# Fitting a nanobody to an archaeal DUF4258 protein

The surface to picture is a patch of helices, a short loop and a strand on a DUF4258 domain-containing protein from Archaea. That protein was our target, and the binder covering the patch was a nanobody.

Here is the target: MLIDKIKEQILLNNYIITFHAHRRMDERGISTEDLVNLILDGSIIEDYPDSRPCPSALIAGRAGWRYCHAVVALCENHLRIITVYWPEDGEWKDNMTRRMN

And here is the starting nanobody: QVQLQESGGGLVQAGGSLRLSCAASGSTFSDYAVGWYRQAPGKEREFVAAISNFDKTLYRDSVKGRFTISRDNAKNTVYLQMNSLKPEDTAVYYCAANLLLRYGNLRYWGQGTQVTVSS

Predicted complex (target, then binder):
């Protein structure tokens, strides 16, 4: 999955935020601007090519001074924001590497 | 309900410059992301540059350093300044504007403007 294509879709507002992702963003105080910034700064840190209905990826990037994670699905005609969260140290090393617990 | 009008295309010699404009009517541009795309004969339409509603920019690698996208919200217009033009830049250039809604988006396209770069 190409990070440049994902960034293009984000910059062009060619995405939708799922109901679940909206709830997570509201609960965690993550604005749409924060989401845009984390993806534009971001890198793919896990790839899920077999996810349905569309291939998806986990992106880590900064929203301001904090690292943030987003799961995005790259569909043929648009991007879907599946979830957004602040990574926890118990689950992630350096906000990037999933721990093997 | 938003209408987009491109202008500023034309014929220019290699090494020359053009400034394309994408003007909106029917709504303000400040909440829209705007992208420029181009399509040469026999090729797929390709991304050129974008400016978000937060003024973050992105460029295709082949135009970085030569092209600059900018926004003037008072004039409801987005510009693409194209410098150091090459024959490979010859294409129809399209602007597109996208408004993000809570559960979707609205997208509008211009009709395109021809840019021809002669050697």
């Amino acid at each position: 999955m190409l990070i440049d294509k994902i960034k293009e879709q984000i910059l062009l507002n060619n995405y939708i935020i799922t109901f679940h992702a909206h709830r997570r963003m509201d609960e965690r105080g993550i604005s749409t601007e924060d989401l845009v910034n984390l993806i534009l700064d971001g890198s793919i840190i896990e790839d899920y090519p077999d996810s349905r209905p569309c291939p998806s990826a986990l992106i880590a990037g900064r929203a301001g001074w904090r690292y943030c994670h987003a799961v995005v699905a790259l569909c043929e005609n648009h991007l879907r924001i599946i979830t957004v969260y602040w990574p926890e140290d118990g689950e992630w090393k350096d906000n990037m590497t999933r721990r093997m617990n | 309900q938003v209408q987009l009008q491109e202008s500023g295309g034309g014929l220019v010699q290699a090494g020359g410059s053009l400034r394309l404009s994408c003007a909106a009517s029917g709504s303000t541009f400040s909440d829209y992301a705007v992208g420029w795309y181009r399509q040469a004969p026999g090729k797929e339409r390709e991304f050129v540059a974008a400016i978000s509603n937060f003024d973050k920019t992105l460029y295709r690698d082949s135009v970085k350093g030569r092209f600059t996208i900018s926004r003037d919200n008072a004039k409801n217009t987005v510009y693409l300044q194209m410098n150091s033009l090459k024959p490979e830049d010859t294409a129809v250039y399209y602007c597109a504007a996208n408004l993000l809604l809570r559960y979707g988006n609205l997208r509008y396209w211009g009709q395109g403007t021809q840019v021809t770069v002669s050697s």

Every structure and outcome you will meet was computed, and no affinity was measured. Residues are numbered sequentially along each chain, without an antibody scheme. Each design was made from, and compared with, the best so far, which I'll call the current lead.

## 1. R102S+G104M

Let's begin in the binder's CDR3. R102 formed a salt bridge with target D26 and lay against target H22, with a backbone hydrogen bond to it. G104 only grazed target Y15 and I16.

Next to the current lead, R102S+G104M was predicted to bind worse. No reliable pose emerged. Serine cannot keep the salt bridge, and methionine may have crowded the strand, but either mutation could have been responsible.

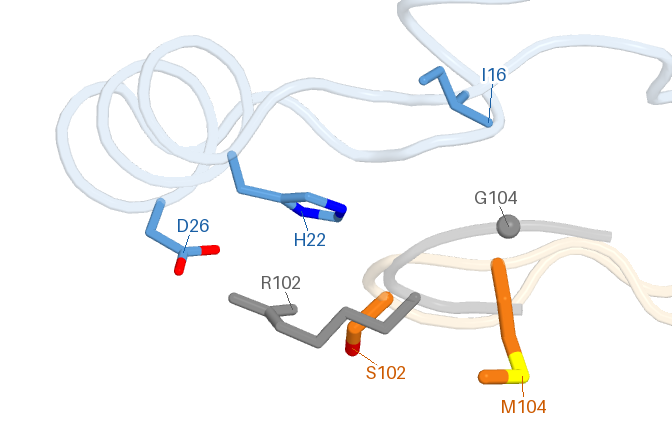
R102S+G104M near target I16, H22 and D26, with old side chains gray, new ones orange and target residues blue. In every panel, a dashed line is a polar contact in that particular model; the text counts only contacts that most of the models share.

## 2. A33R+F54L

A33, in CDR1, rested on target L12 and N13, while F54, in CDR2, covered target E33 and V36.

The modelled effect of A33R+F54L on binding was strongly detrimental, and the binder could not be placed with confidence. Arginine may have been too large for the alanine's space, though the lost aromatic ring could also have mattered.

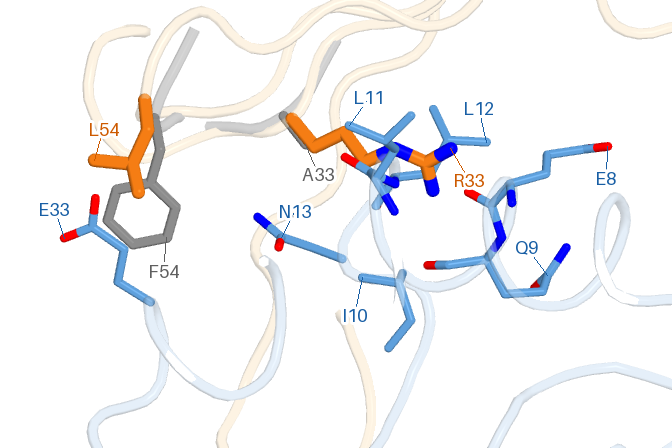
A33R+F54L laid onto the earlier design's pose, with target E8 through N13 and E33.

## 3. L58E+N98R

Binder L58 touched target E8 and L11. Binder N98 sat against the target's loop, hydrogen bonding to the L12 backbone and, through its own backbone, to N13.

The predicted outcome for L58E+N98R was a large loss of affinity, with no trustworthy pose. Glutamate may have repelled target E8, and arginine may have overfilled the space by the loop. We can't separate the two.

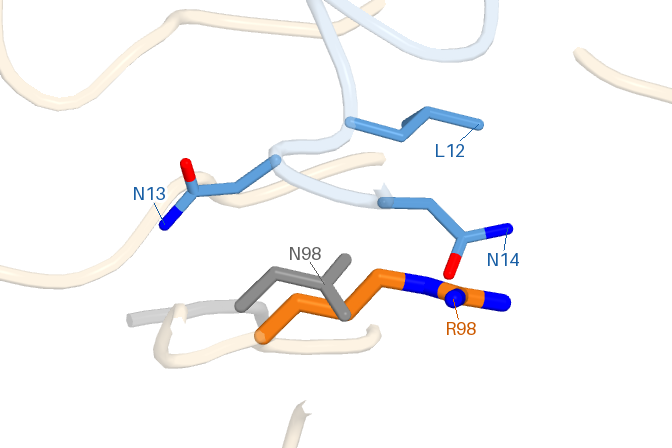
N98R beside target L12, N13 and N14.

## 4. N105H

N105, in CDR3, made a hydrogen bond to the backbone of target N13.

For N105H, binding was expected to hold about steady. The histidine leaned on target N14 and hydrogen bonded there instead, so one polar contact apparently replaced another of similar worth. The current lead kept its asparagine.

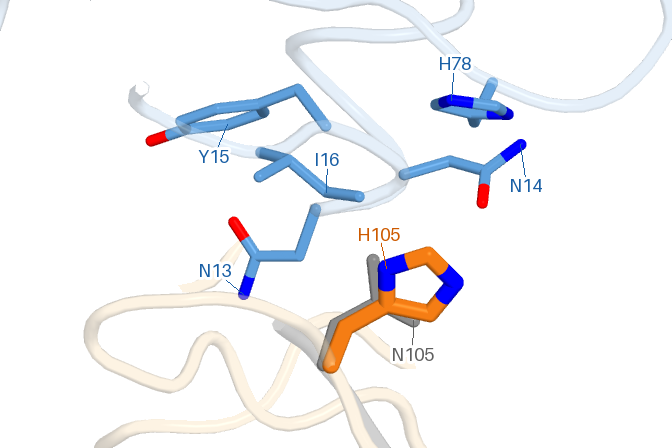
N105H with target N13 through I16 and H78.

## 5. A33G

This mutation removed the binder's methyl group that lay against target L12 and N13.

Compared with the current lead, A33G was computed to bind worse, and its placement was uncertain. With the neighboring residues unchanged, glycine may have left a gap or loosened CDR1.

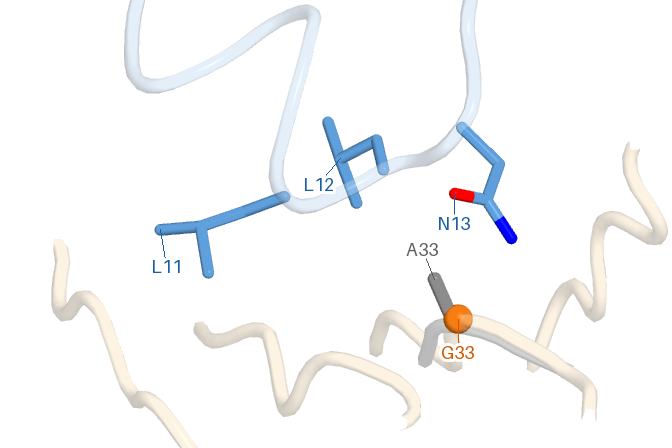
A33G beside target L11, L12 and N13.

## 6. D31R+L100F

D31, in CDR1, barely reached target N13, and L100, in CDR3, rested on target Y15.

The computed effect of D31R+L100F on binding was unfavorable. There was no dependable pose to explain it. Perhaps a rigid ring fitted the tyrosine less well than leucine did, but the charge reversal may have contributed too.

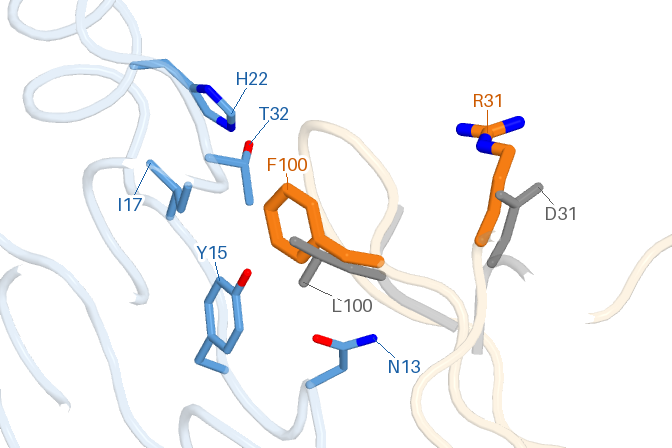
D31R+L100F with target N13, Y15, I17, H22 and T32.

## 7. D31S

Here binder D31, with its glancing contact to target N13, was changed alone.

The prediction for D31S was essentially no change in affinity. Serine brushed N13 just as lightly, suggesting that the negative charge contributed little. The mutation was not kept.

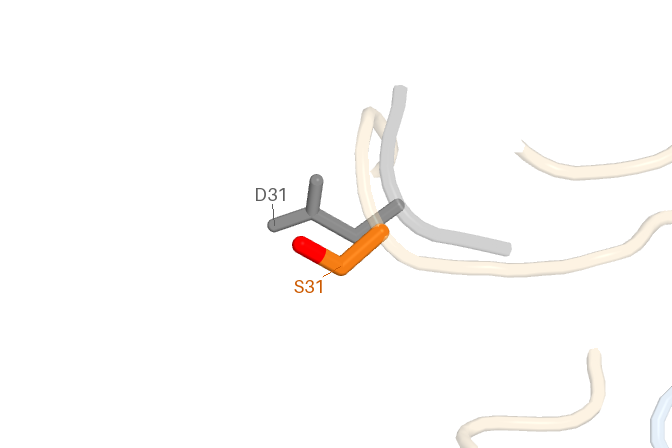
D31S, with no target residue close enough to be drawn.

## 8. F54R

Recall that binder F54 lay across E33 and V36 on a target helix.

With F54R, binding was expected to stay about level. Arginine lay along E33 and formed a salt bridge with it, but no longer touched V36. The charge pairing plausibly offset the lost hydrophobic contact. The current lead retained phenylalanine.

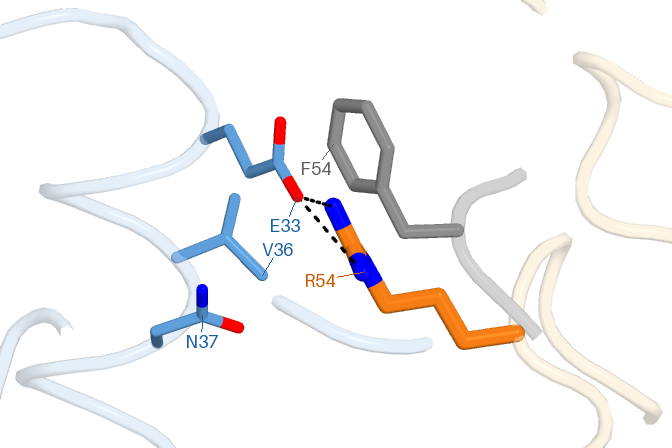
F54R near target E33, V36 and N37.

## 9. D31Y+A33T

Both mutations fell in CDR1, where D31 skimmed target N13 and A33 sat against target L12 and N13.

Set beside the current lead, D31Y+A33T was predicted to bind far worse, and no convincing pose was found. Threonine's branched side chain may have crowded the target, though I can't rule out the bulky tyrosine.

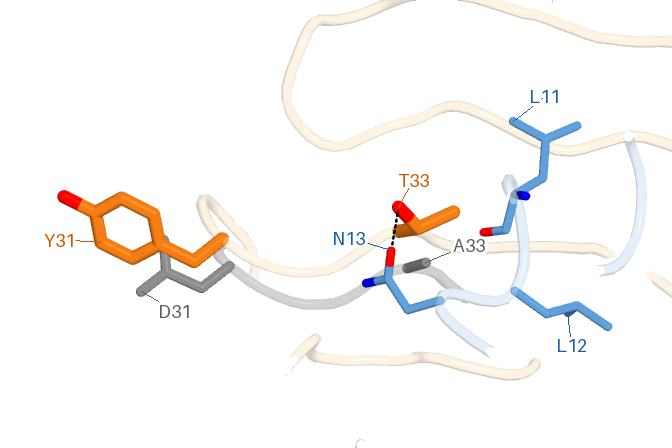
D31Y+A33T with target L11, L12 and N13.

## 10. S52D

S52, in CDR2, was tucked against target L11.

The predicted effect of S52D on binding was severely detrimental. The pose was unresolved, but a likely reason is that aspartate pays heavily to shed its water, and a leucine offers its charge nothing in return.

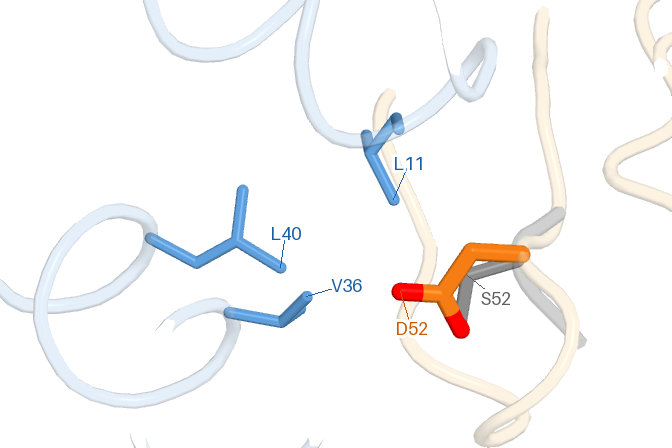
S52D near target L11, V36 and L40.

## 11. R107K

R107, at the end of CDR3, had no lasting contact with the target.

For R107K, binding was expected to rise. Lysine kept the positive charge and made no steady contact either, so the contacts don't explain the gain. This design became the current lead, and K107 was carried forward.

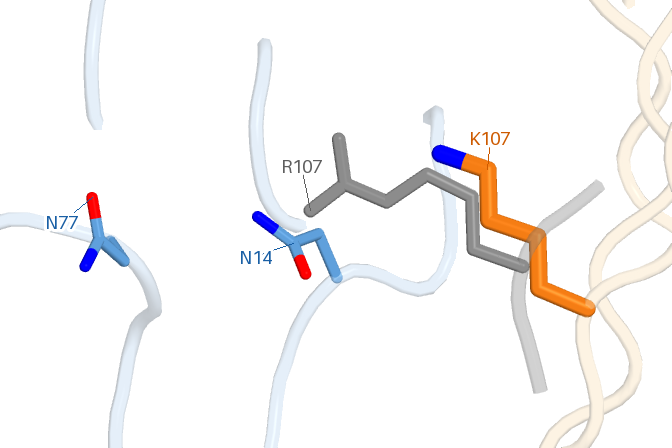
R107K with target N14 and N77.

## 12. L106E

Next door in the binder, L106 also made no consistent contact with the target.

Against the current lead, L106E was predicted to bind about equally well. Glutamate didn't engage the target either, which probably explains why the charge was tolerated. It was not carried forward.

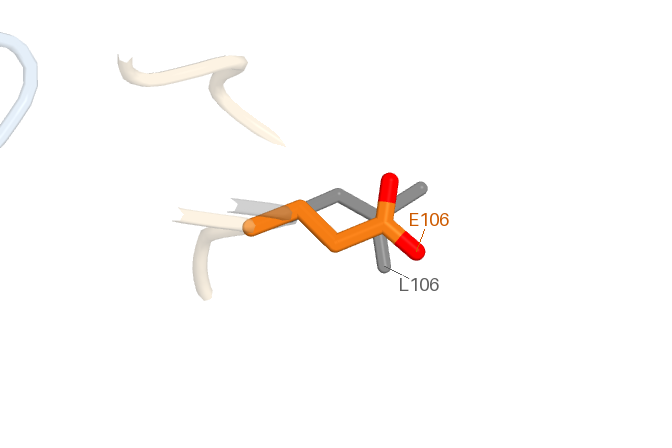
L106E, with no target residue near enough to appear.

## 13. K56L

K56, in CDR2, leaned on target L40.

The modelled effect of K56L on binding was neutral. Leucine touched the same residue, which suggests that lysine had been contributing its hydrocarbon stem more than its charge. The current lead stayed as it was.

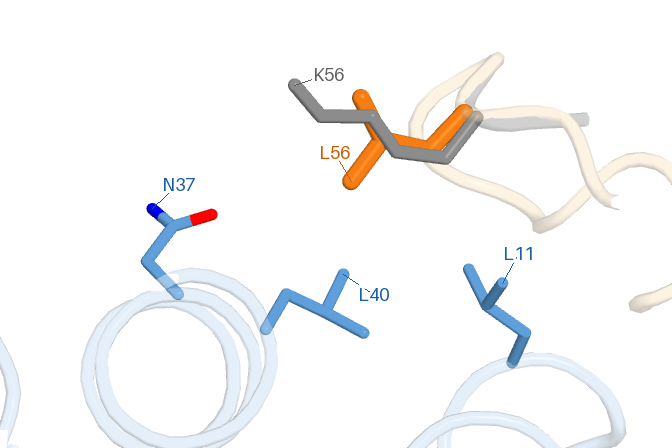
K56L near target L11, N37 and L40.

## 14. A33G+N98G

These binder positions faced the same stretch of target. A33 rested on L12 and N13, while N98 lay against N13, hydrogen bonded to the backbone of both, and reached N13 with its own backbone too.

The predicted outcome for A33G+N98G was a large gain of affinity, and both mutations joined K107 in the current lead. G33 only brushed target L11, L12 and N13, and G98 kept the backbone hydrogen bond to N13. Elsewhere, the binder's framework Y37 now met target E8 and hydrogen bonded to it, while binder L58 gave up target L11 and reached K7.

Remember that A33G alone was predicted to hurt. Removing both side chains may have let the binder settle differently around the loop, bringing the framework against the helix. N98G was never tried alone, so we can't say whether it needed its partner.

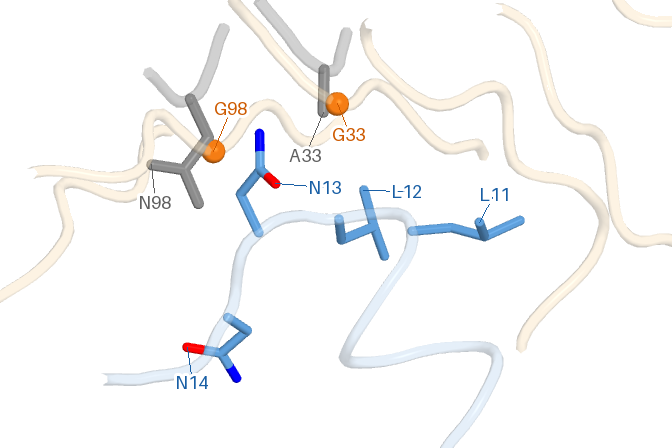
A33G+N98G beside target L11 through N14.

## 15. G33N

Binder G33 now lay just within reach of target L11, L12 and N13.

For G33N, binding was expected to fall sharply, and no reliable pose remained. Asparagine could offer hydrogen bonds, but there was probably too little room for it.

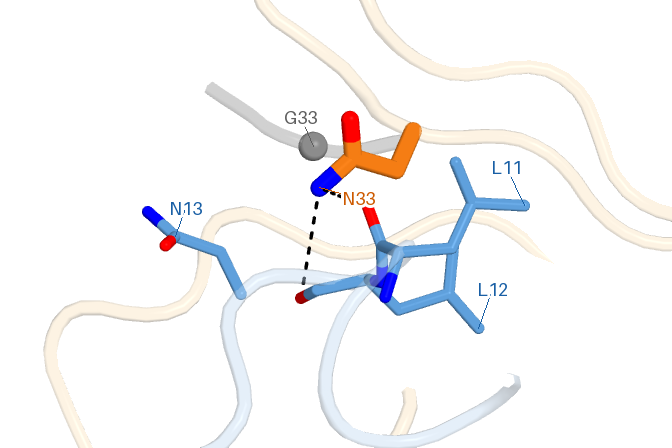
G33N beside target L11, L12 and N13.

## 16. G35Q

G35, also in CDR1, made only faint contact with target L12.

Next to the current lead, G35Q was predicted to bind far worse, with no credible placement. The glycine may have been leaving space that the target's leucine needed.

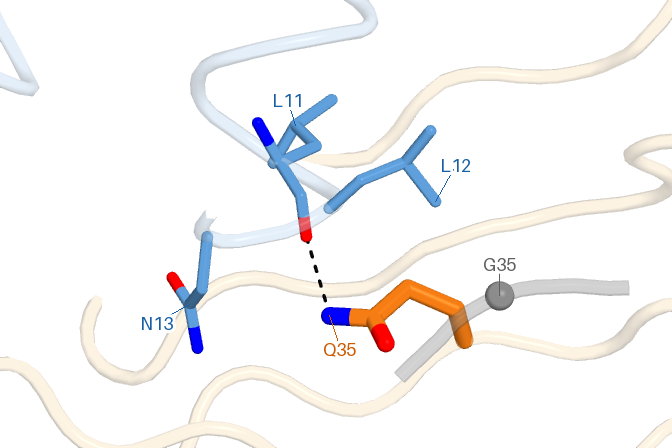
G35Q near target L11, L12 and N13.

## What this target wants

The best design overall was design 14, carrying A33G+N98G+R107K: QVQLQESGGGLVQAGGSLRLSCAASGSTFSDYGVGWYRQAPGKEREFVAAISNFDKTLYRDSVKGRFTISRDNAKNTVYLQMNSLKPEDTAVYYCAAGLLLRYGNLKYWGQGTQVTVSS

It was predicted to bind far better than the starting nanobody, with moderate confidence in the modelled interface.

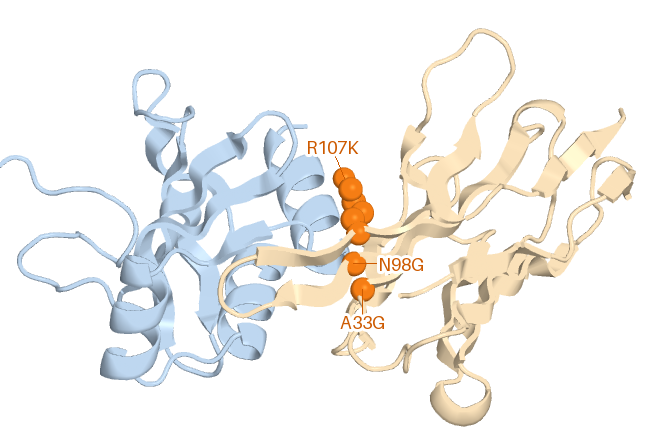
The final complex, with the target pale blue, the binder pale orange and side chains that differ from the start as orange spheres.

So what did the predictions favor? At the center, they favored room for target L11 through N13, with glycines at binder positions 33 and 98 together and another at 35. Around that space, binder N53, N105 and the G98 backbone hydrogen bonded to target N13. On the adjoining helix, binder Y37, F47 and L58 met target E8, while the small A50 and S52 rested on target L11.

Farther along, the favored CDR3 kept hydrophobic L100 on target Y15, aromatic Y103 on target F19 and H22, and positive R102 paired with target D26, though none was tested alone. Lysine was preferred at binder position 107, for no visible reason. There was latitude at other binder positions: phenylalanine or arginine at 54, lysine or leucine at 56, and asparagine or histidine at 105.

The predictions argued against a negative charge at binder position 52 and against added bulk at 33 or 35, and possibly at 98. Where this target's helix ran into its loop, they favored a binder that left it space.